# Designing a minibinder against an archease surface

A surface that mixes aromatic side chains, exposed backbone and charged groups poses a chemical problem: a binder must cover the nonpolar patches without stranding polar groups that were content in water. The target here was such a case, an archease domain-containing protein from Desulfatibacillum, and the binder was a helical protein of 77 residues. Every complex was modeled and every outcome predicted, with nothing measured.

Target sequence: MKKKTEYTLIDHTADYGFTLCAESPEELFANAALALTDLMLGDSPVEPRLKHRIEVEGEDRTDLMVNWLREILFLFAGEGEAFSHAEVETAEESFLCATVYTEAYDPEKHEILEEIKAVTYHQARVEQTDGGWECQVICDV

Starting binder sequence: SRRRRRREEEDEGLSPEERRLKRELRRLEFLYDMFTDSYRHGIHDGYSEAELERYADKIVELGREIEETERELAAAQ

Predicted complex (target, then binder):
């Protein structure tokens, strides 16, 4: 069963990406990876067949988010592994540690809705709000 | 679709090993093309020199896997 998250698609002229909210930074980062994958693979099911421990650093939470999502994209494009979900153990201001679950990309199973070529710093943000946490991410397609 | 129908016609009469190798080759070629596109966009999007080197290394690795798979397919034919 595919993990789901709520996000708002950004699809205006030259901007493609999403915004989303979560109650904690750990949830925000896990859900951001789901949103990125949903933009790329849509409803294609991804089974959690493989797992990886991943540590990511950043200069601040926004940089951390971009580096985190670039790692998810690297797993897909570079290692040929589709992202299923993540268990984010900690998401501090400059450091993230997570267990990431994937399966091998199979073109007979995984339909590409959009080839995301890069995760950008353009208008990227991670902010704490009264209701929790919010992010915005813009990608190149 | 025409792409799927054409591929099925090209695979007719192939051994199971030949079909497996052709499927793997198509998979590797897709990943190679997608990753090289990501590399070019990473230059424009300000990826660090270290990250771009990481991408370049994987592109070389994928290229070697393609060449090896092509050799295996030729040997299986």

At the start, the binder's second helix laid Phe30, Leu31, Met34 and Phe35 across the target's Phe74–Gly80 stretch and neighboring Tyr105 and Ile112. From the third helix, binder Arg54 and Lys58 formed salt bridges with target Glu71 and Glu79.

Design 1. The binder bearing Arg26→Leu, Leu31→Gln, His41→Leu and Leu62→Val was predicted to stick to the target less well than the starting design. Leu31 had rested against target Gly80 and Tyr105, His41 had met target Lys117, and Leu62 had grazed target Ala77 and Gly78, while Arg26 had no stable partner. The variant could not be placed reliably, so its contacts offered no explanation, and it was dropped.

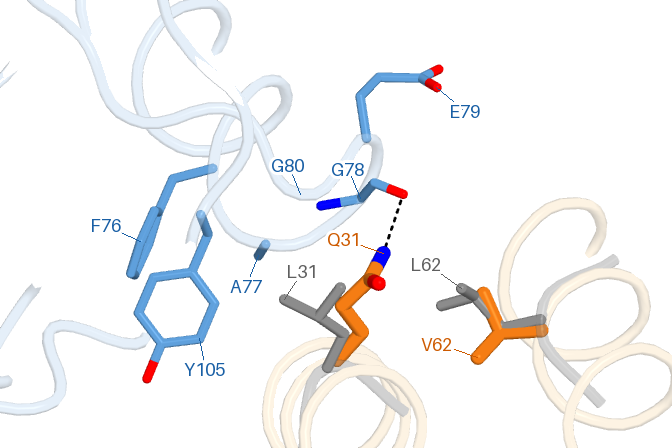
Binder Leu31→Gln and Leu62→Val near target Phe76–Gly80 and Tyr105, with old side chains gray, new ones orange and target residues blue. The close-ups each come from a single predicted structure, whose polar contacts are dashed; only those that persist from model to model count as bonds in the text.

Design 2. Engineered into the starting design, Phe35→Leu greatly tightened predicted binding. The phenylalanine, on the second helix, had covered target Phe74, Ala77 and Gly78, and leucine kept only Ala77 and Gly78. Elsewhere, binder Arg27 gained contact with target Pro107, binder Phe30 with target Phe76, and binder His41 with target Asp140. Alanine and glycine leave a partner close to the backbone, so the smaller leucine probably let the whole helix settle better. This became the best design so far.

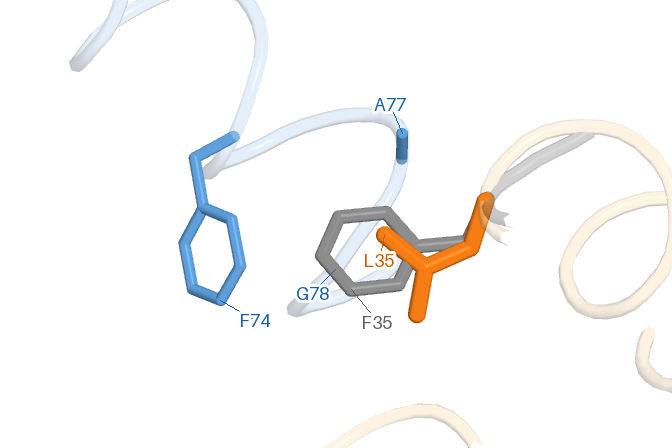
Binder Phe35→Leu beside target Phe74, Ala77 and Gly78.

Design 3. Once Asp45→Glu and Arg54→Lys were made, the modeled interaction was about as strong as in the best design so far. Both substitutions conserved charge. Glu45 reached target Thr120 and Asp140 but, like the aspartate, put a negative charge near the latter, with which binder His41 now formed a hydrogen bond. Lys54 reproduced arginine's salt bridge to target Glu71 and its contact with target Phe74. Neither substitution was kept.

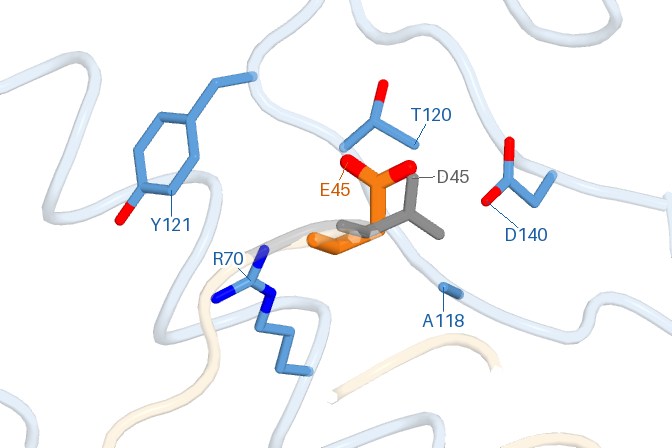
Binder Asp45→Glu near target Ala118, Thr120 and Asp140.

Design 4. With Arg23→Leu, Leu31→Ile, Met34→Phe and Leu35→Glu on the binder, predicted affinity fell sharply relative to the best design so far. The binder adopted a different pose. Position 23 lost its salt bridge to target Glu108, and Ile31 left target Gly80 and Tyr105. Phe34 moved from target Phe76 and Ala77 to Leu73, Lys117 and Ala118, while Glu35 left target Ala77 and Gly78 to pair with Arg70. Charge and bulk in the nonpolar center may have displaced the helix, but no single substitution could be blamed. All were discarded.

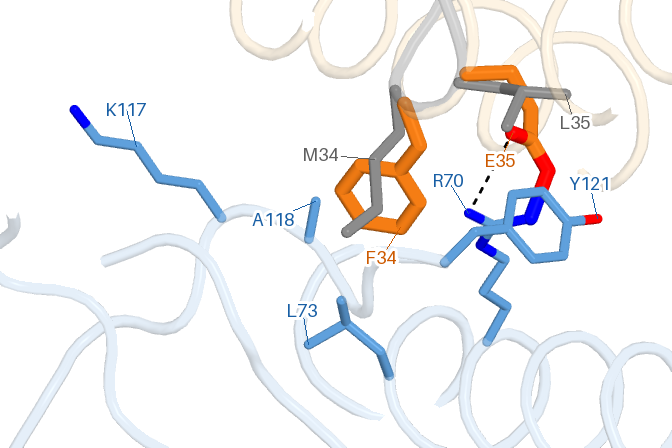
Binder Met34→Phe and Leu35→Glu near target Arg70, Leu73, Lys117 and Ala118, with the old binder overlaid on the new pose.

Design 5. Phe30→Leu with Arg54→Phe was predicted to be a severe impairment. Again the pose changed. Phe30 had nestled among target Phe76, Tyr105 and Ile112, whereas Leu30 lay against target Phe74. Position 54 gave up target Glu71 and Phe74 for Asp63 and Tyr121. Losing an aromatic anchor and a salt bridge together probably left the original arrangement poorly supported, and the pair was rejected.

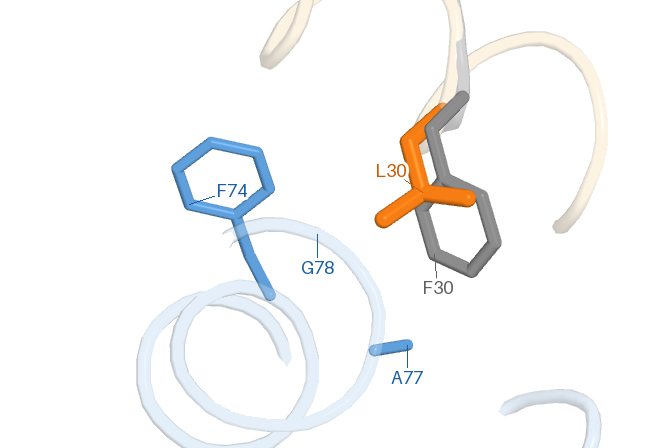
Binder Phe30→Leu near target Phe74, Ala77 and Gly78, with the old binder overlaid on the new pose.

Design 6. Relative to the best design so far, Glu8→His with Ser38→Gln was expected to bind about the same. Position 8, in the first helix, had no lasting target contact either way. Ser38 had hydrogen-bonded to the backbone of target Lys117. The longer glutamine bonded instead to the backbone of target Ile116 and leaned against Leu73 and Lys117. One backbone bond apparently stood in for another, and neither substitution was retained.

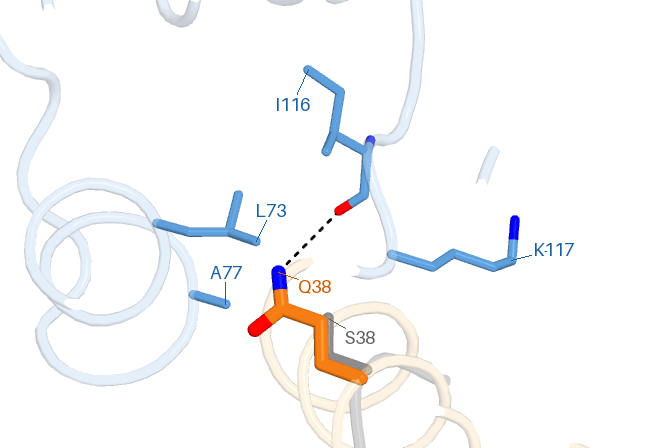
Binder Ser38→Gln among target Leu73, Ala77, Ile116 and Lys117.

Design 7. The binder bearing Pro16→Glu was predicted to hold the target about as well as the best design so far. At this position, early in the second helix, neither residue engaged the target, so the new charge had no partner there. Proline stayed.

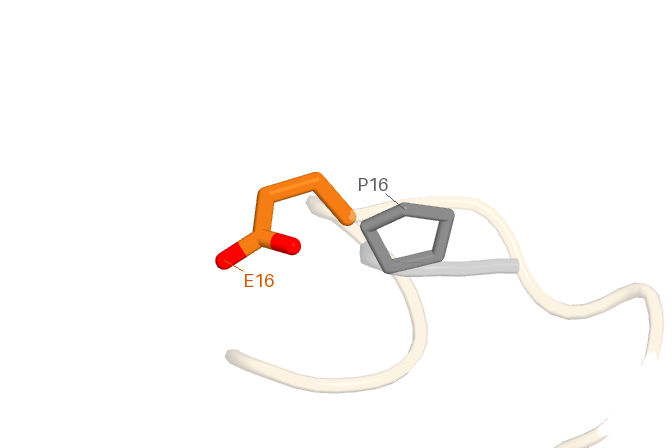
Binder Pro16→Glu, with no target residue close enough to show.

Design 8. Introduced into the best design so far, Leu31→Met loosened predicted binding. Leucine had spanned target Gly80 and Tyr105. Methionine kept Gly80 but exchanged Tyr105 for Glu79, and binder Arg27 lost touch with target Pro107. The unbranched, flexible chain seemed to fill this spot less well than leucine's forked tip, and it was not adopted.

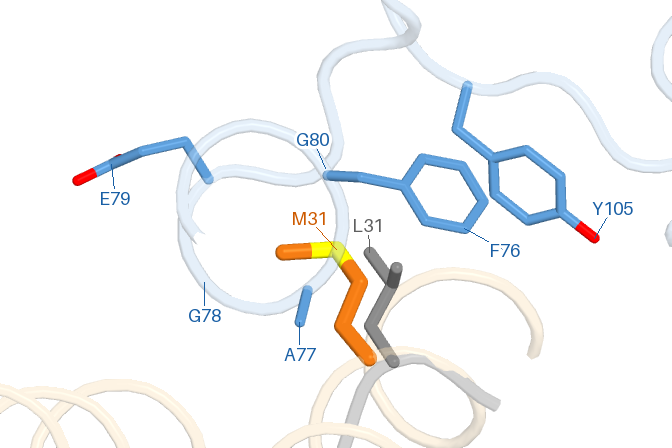
Binder Leu31→Met near target Glu79, Gly80 and Tyr105.

Design 9. Once Leu31→Ile was made alone, the modeled interaction was badly undermined. Isoleucine retained target Gly80 but lost Tyr105, and binder Phe30 parted from target Phe76. Isoleucine has the same atoms as leucine but branches closer to the backbone, which suggested that this position depended on shape as well as hydrophobicity. Leucine remained.

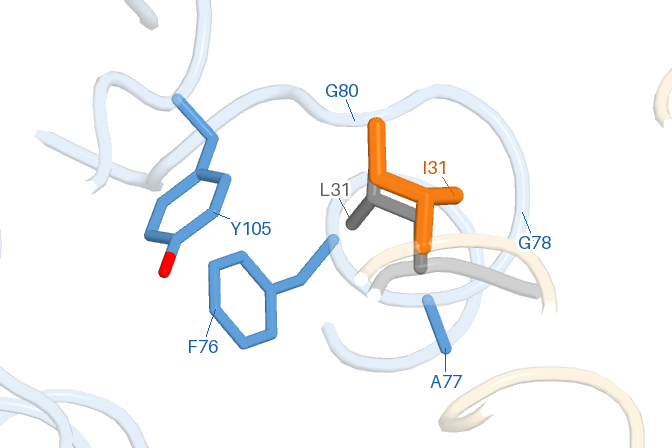
Binder Leu31→Ile near target Phe76, Gly80 and Tyr105.

Design 10. With His41→Tyr and Leu62→Arg on the binder, predicted affinity rose relative to the best design so far. Histidine had touched target Lys117 and Asp140, while the larger tyrosine ring covered Ala118, Thr120 and Asp140. In the third helix, Leu62 had only brushed target Ala77, but arginine hydrogen-bonded to the backbone of Ala77 and Gly78. Carbonyls at the end of a helix often lack partners, which suits arginine's donor groups. Binder Met34 also gained target Leu73, and binder Asp45 no longer crowded target Asp140. Either substitution could have supplied the gain, and both were carried forward.

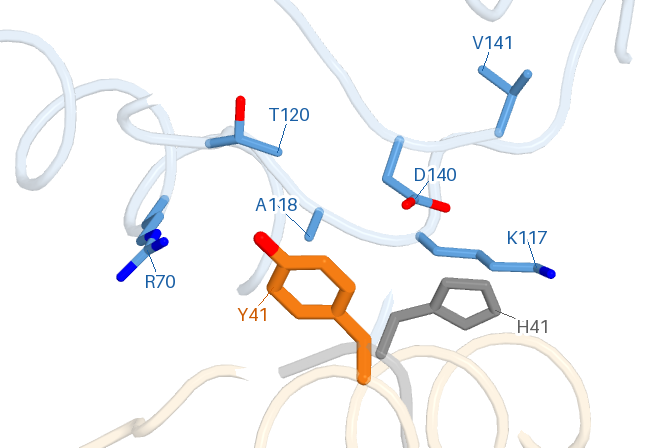
Binder His41→Tyr near target Lys117, Ala118, Thr120 and Asp140.

Design 11. Glu49→Arg was predicted to make little difference. This third-helix position made no sustained contact with the target before or after the charge reversal. The best design so far kept its glutamate.

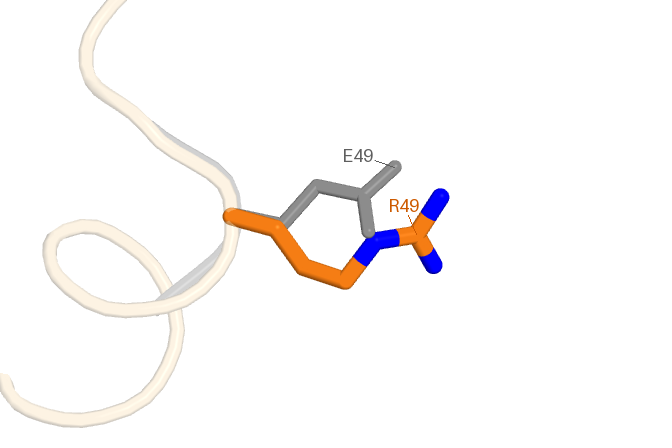
Binder Glu49→Arg, with no target residue within drawing range.

Design 12. Relative to the best design so far, Arg23→His with Arg27→Leu was expected to bind worse. His23 gave up the salt bridge to target Glu108. Leu27 still met target Tyr105 but lost Pro107 and, having no side-chain donor, the hydrogen bond to the Gly80 backbone. Binder Leu31 and Met34 also lost target Tyr105 and Leu73, respectively, although binder Phe30 gained target Glu115. The arginines probably helped fasten this end of the helix, and both were left in place.

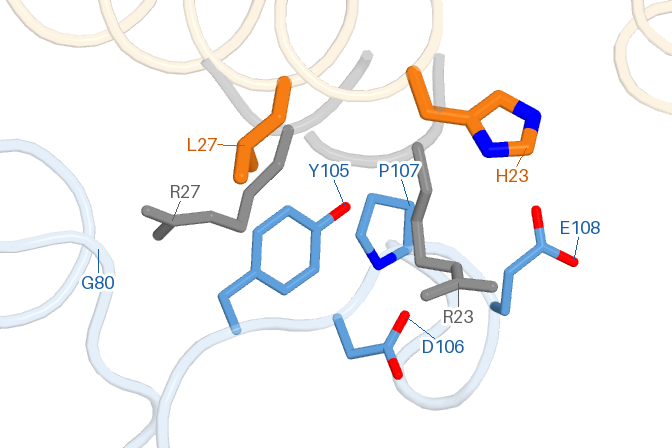
Binder Arg23→His and Arg27→Leu near target Gly80, Tyr105, Pro107 and Glu108.

Design 13. The binder bearing Asp11→Asn, Leu31→Ile, Arg54→Ser and Lys58→Leu was predicted to grip the target far more weakly than the best design so far. In an altered pose, Ile31 merely skimmed target Arg70, Ser54 found no stable partner, and Leu58 lay against target Tyr121. The salt bridges to target Glu71 and Glu79 were gone, and position 11 remained unengaged. Since Leu31→Ile had been very costly alone, the price of losing the bridges was uncertain. The set was discarded.

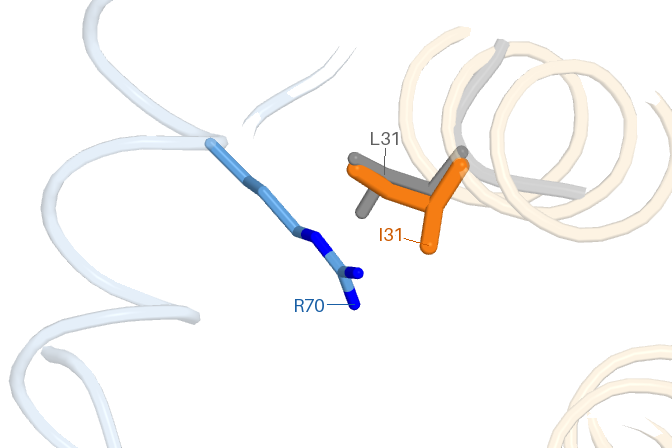
Binder Leu31→Ile near target Arg70, with the old binder overlaid on the new pose.

Design 14. Built into the best design so far, Arg3→Glu, Asp11→Asn, Arg26→Tyr and Asp45→Asn tightened predicted binding. Only position 26 changed its contacts: arginine had by now formed a salt bridge with target Glu108, whereas tyrosine lay against target Pro107. Aromatic rings stack well on proline, and binder Arg23 still paired with Glu108. Positions 3, 11 and 45 had no consistent contacts, although Asn45 removed a charge from a position that had earlier been near target Asp140. The credit could not be divided, and all four were carried forward.

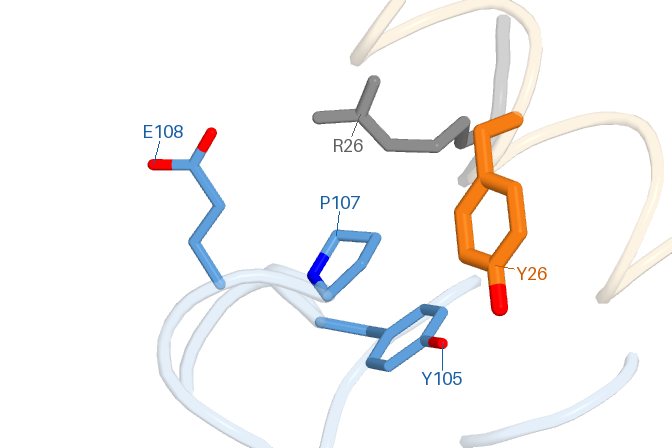
Binder Arg26→Tyr beside target Tyr105, Pro107 and Glu108.

Design 15. Once Leu31→Asn and Leu35→Phe were made, the modeled interaction was much weaker. The binder shifted, carrying position 31 from target Phe76, Gly80 and Tyr105 to the fringe of Arg70 and Glu71. Position 35 moved from target Ala77 and Gly78 to Arg70 and Tyr121. Binder Arg23 lost its salt bridge, and binder Arg27 lost target Gly80 and Pro107. The result agreed with the earlier preference for leucine at both positions, and neither substitution was kept.

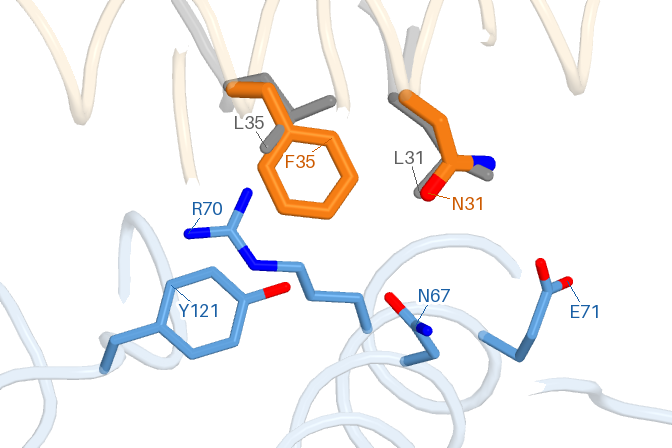
Binder Leu31→Asn and Leu35→Phe near target Arg70, Glu71 and Tyr121, with the old binder overlaid on the new pose.

Design 16. With Arg27→Tyr, Leu31→Ile, Met34→Leu and Tyr41→Leu on the binder, predicted affinity dropped far below that of the best design so far. Tyr27 touched target Tyr105 but lacked arginine's backbone hydrogen bonds, and Ile31 made only glancing contact with target Phe76 and Ala77. Leu34 traded target Leu73 for Lys117, while Leu41 left target Ala118 and Thr120. Binder Tyr26, Phe30 and Leu35 also lost contacts. New polar links, from binder Asp37 to target Lys117 and binder Asn45 to target Asp140, evidently did not compensate. Ile31 was again a suspect, and the set was rejected.

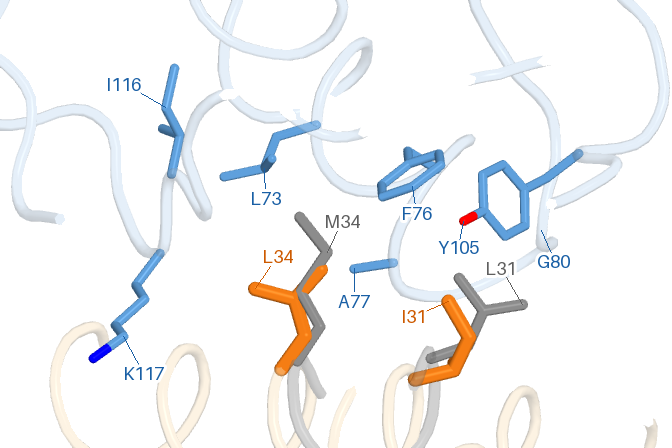
Binder Met34→Leu and Leu31→Ile near target Leu73, Phe76, Ala77, Tyr105 and Lys117.

The best overall was design 14, which had a confidently modeled interface and was predicted to bind far better than the start. It carried Arg3→Glu, Asp11→Asn, Arg26→Tyr, Phe35→Leu, His41→Tyr, Asp45→Asn and Leu62→Arg.

Final binder sequence: SRERRRREEENEGLSPEERRLKRELYRLEFLYDMLTDSYRYGIHNGYSEAELERYADKIVERGREIEETERELAAAQ

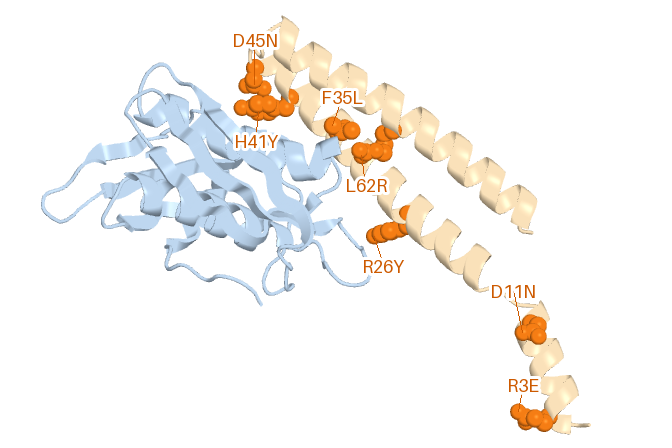
The final complex, with the target pale blue, the binder pale orange and side chains that differ from the start shown as orange spheres.

The predictions favored a closely fitted nonpolar center. The clearest evidence was for binder Leu31 against target Phe76, Gly80 and Tyr105, and binder Leu35 over target Ala77 and Gly78. Binder Phe30 and Met34 completed this patch, though they were never varied alone.

Around that center, with support only from combined substitutions, the models favored tyrosines at binder positions 26 and 41, facing target Pro107 and the Ala118, Thr120 and Asp140 patch. They also favored arginines at binder positions 27 and 62 to bond with exposed target backbone, and positive side chains at 23, 54 and 58 to meet target Glu108, Glu71 and Glu79. Binder position 38 accepted either serine or glutamine as a backbone partner. The changes to avoid, by these predictions, were replacing Leu31 even with a close relative, putting an aromatic ring or an acid at position 35, and stripping the basic side chains from the rim.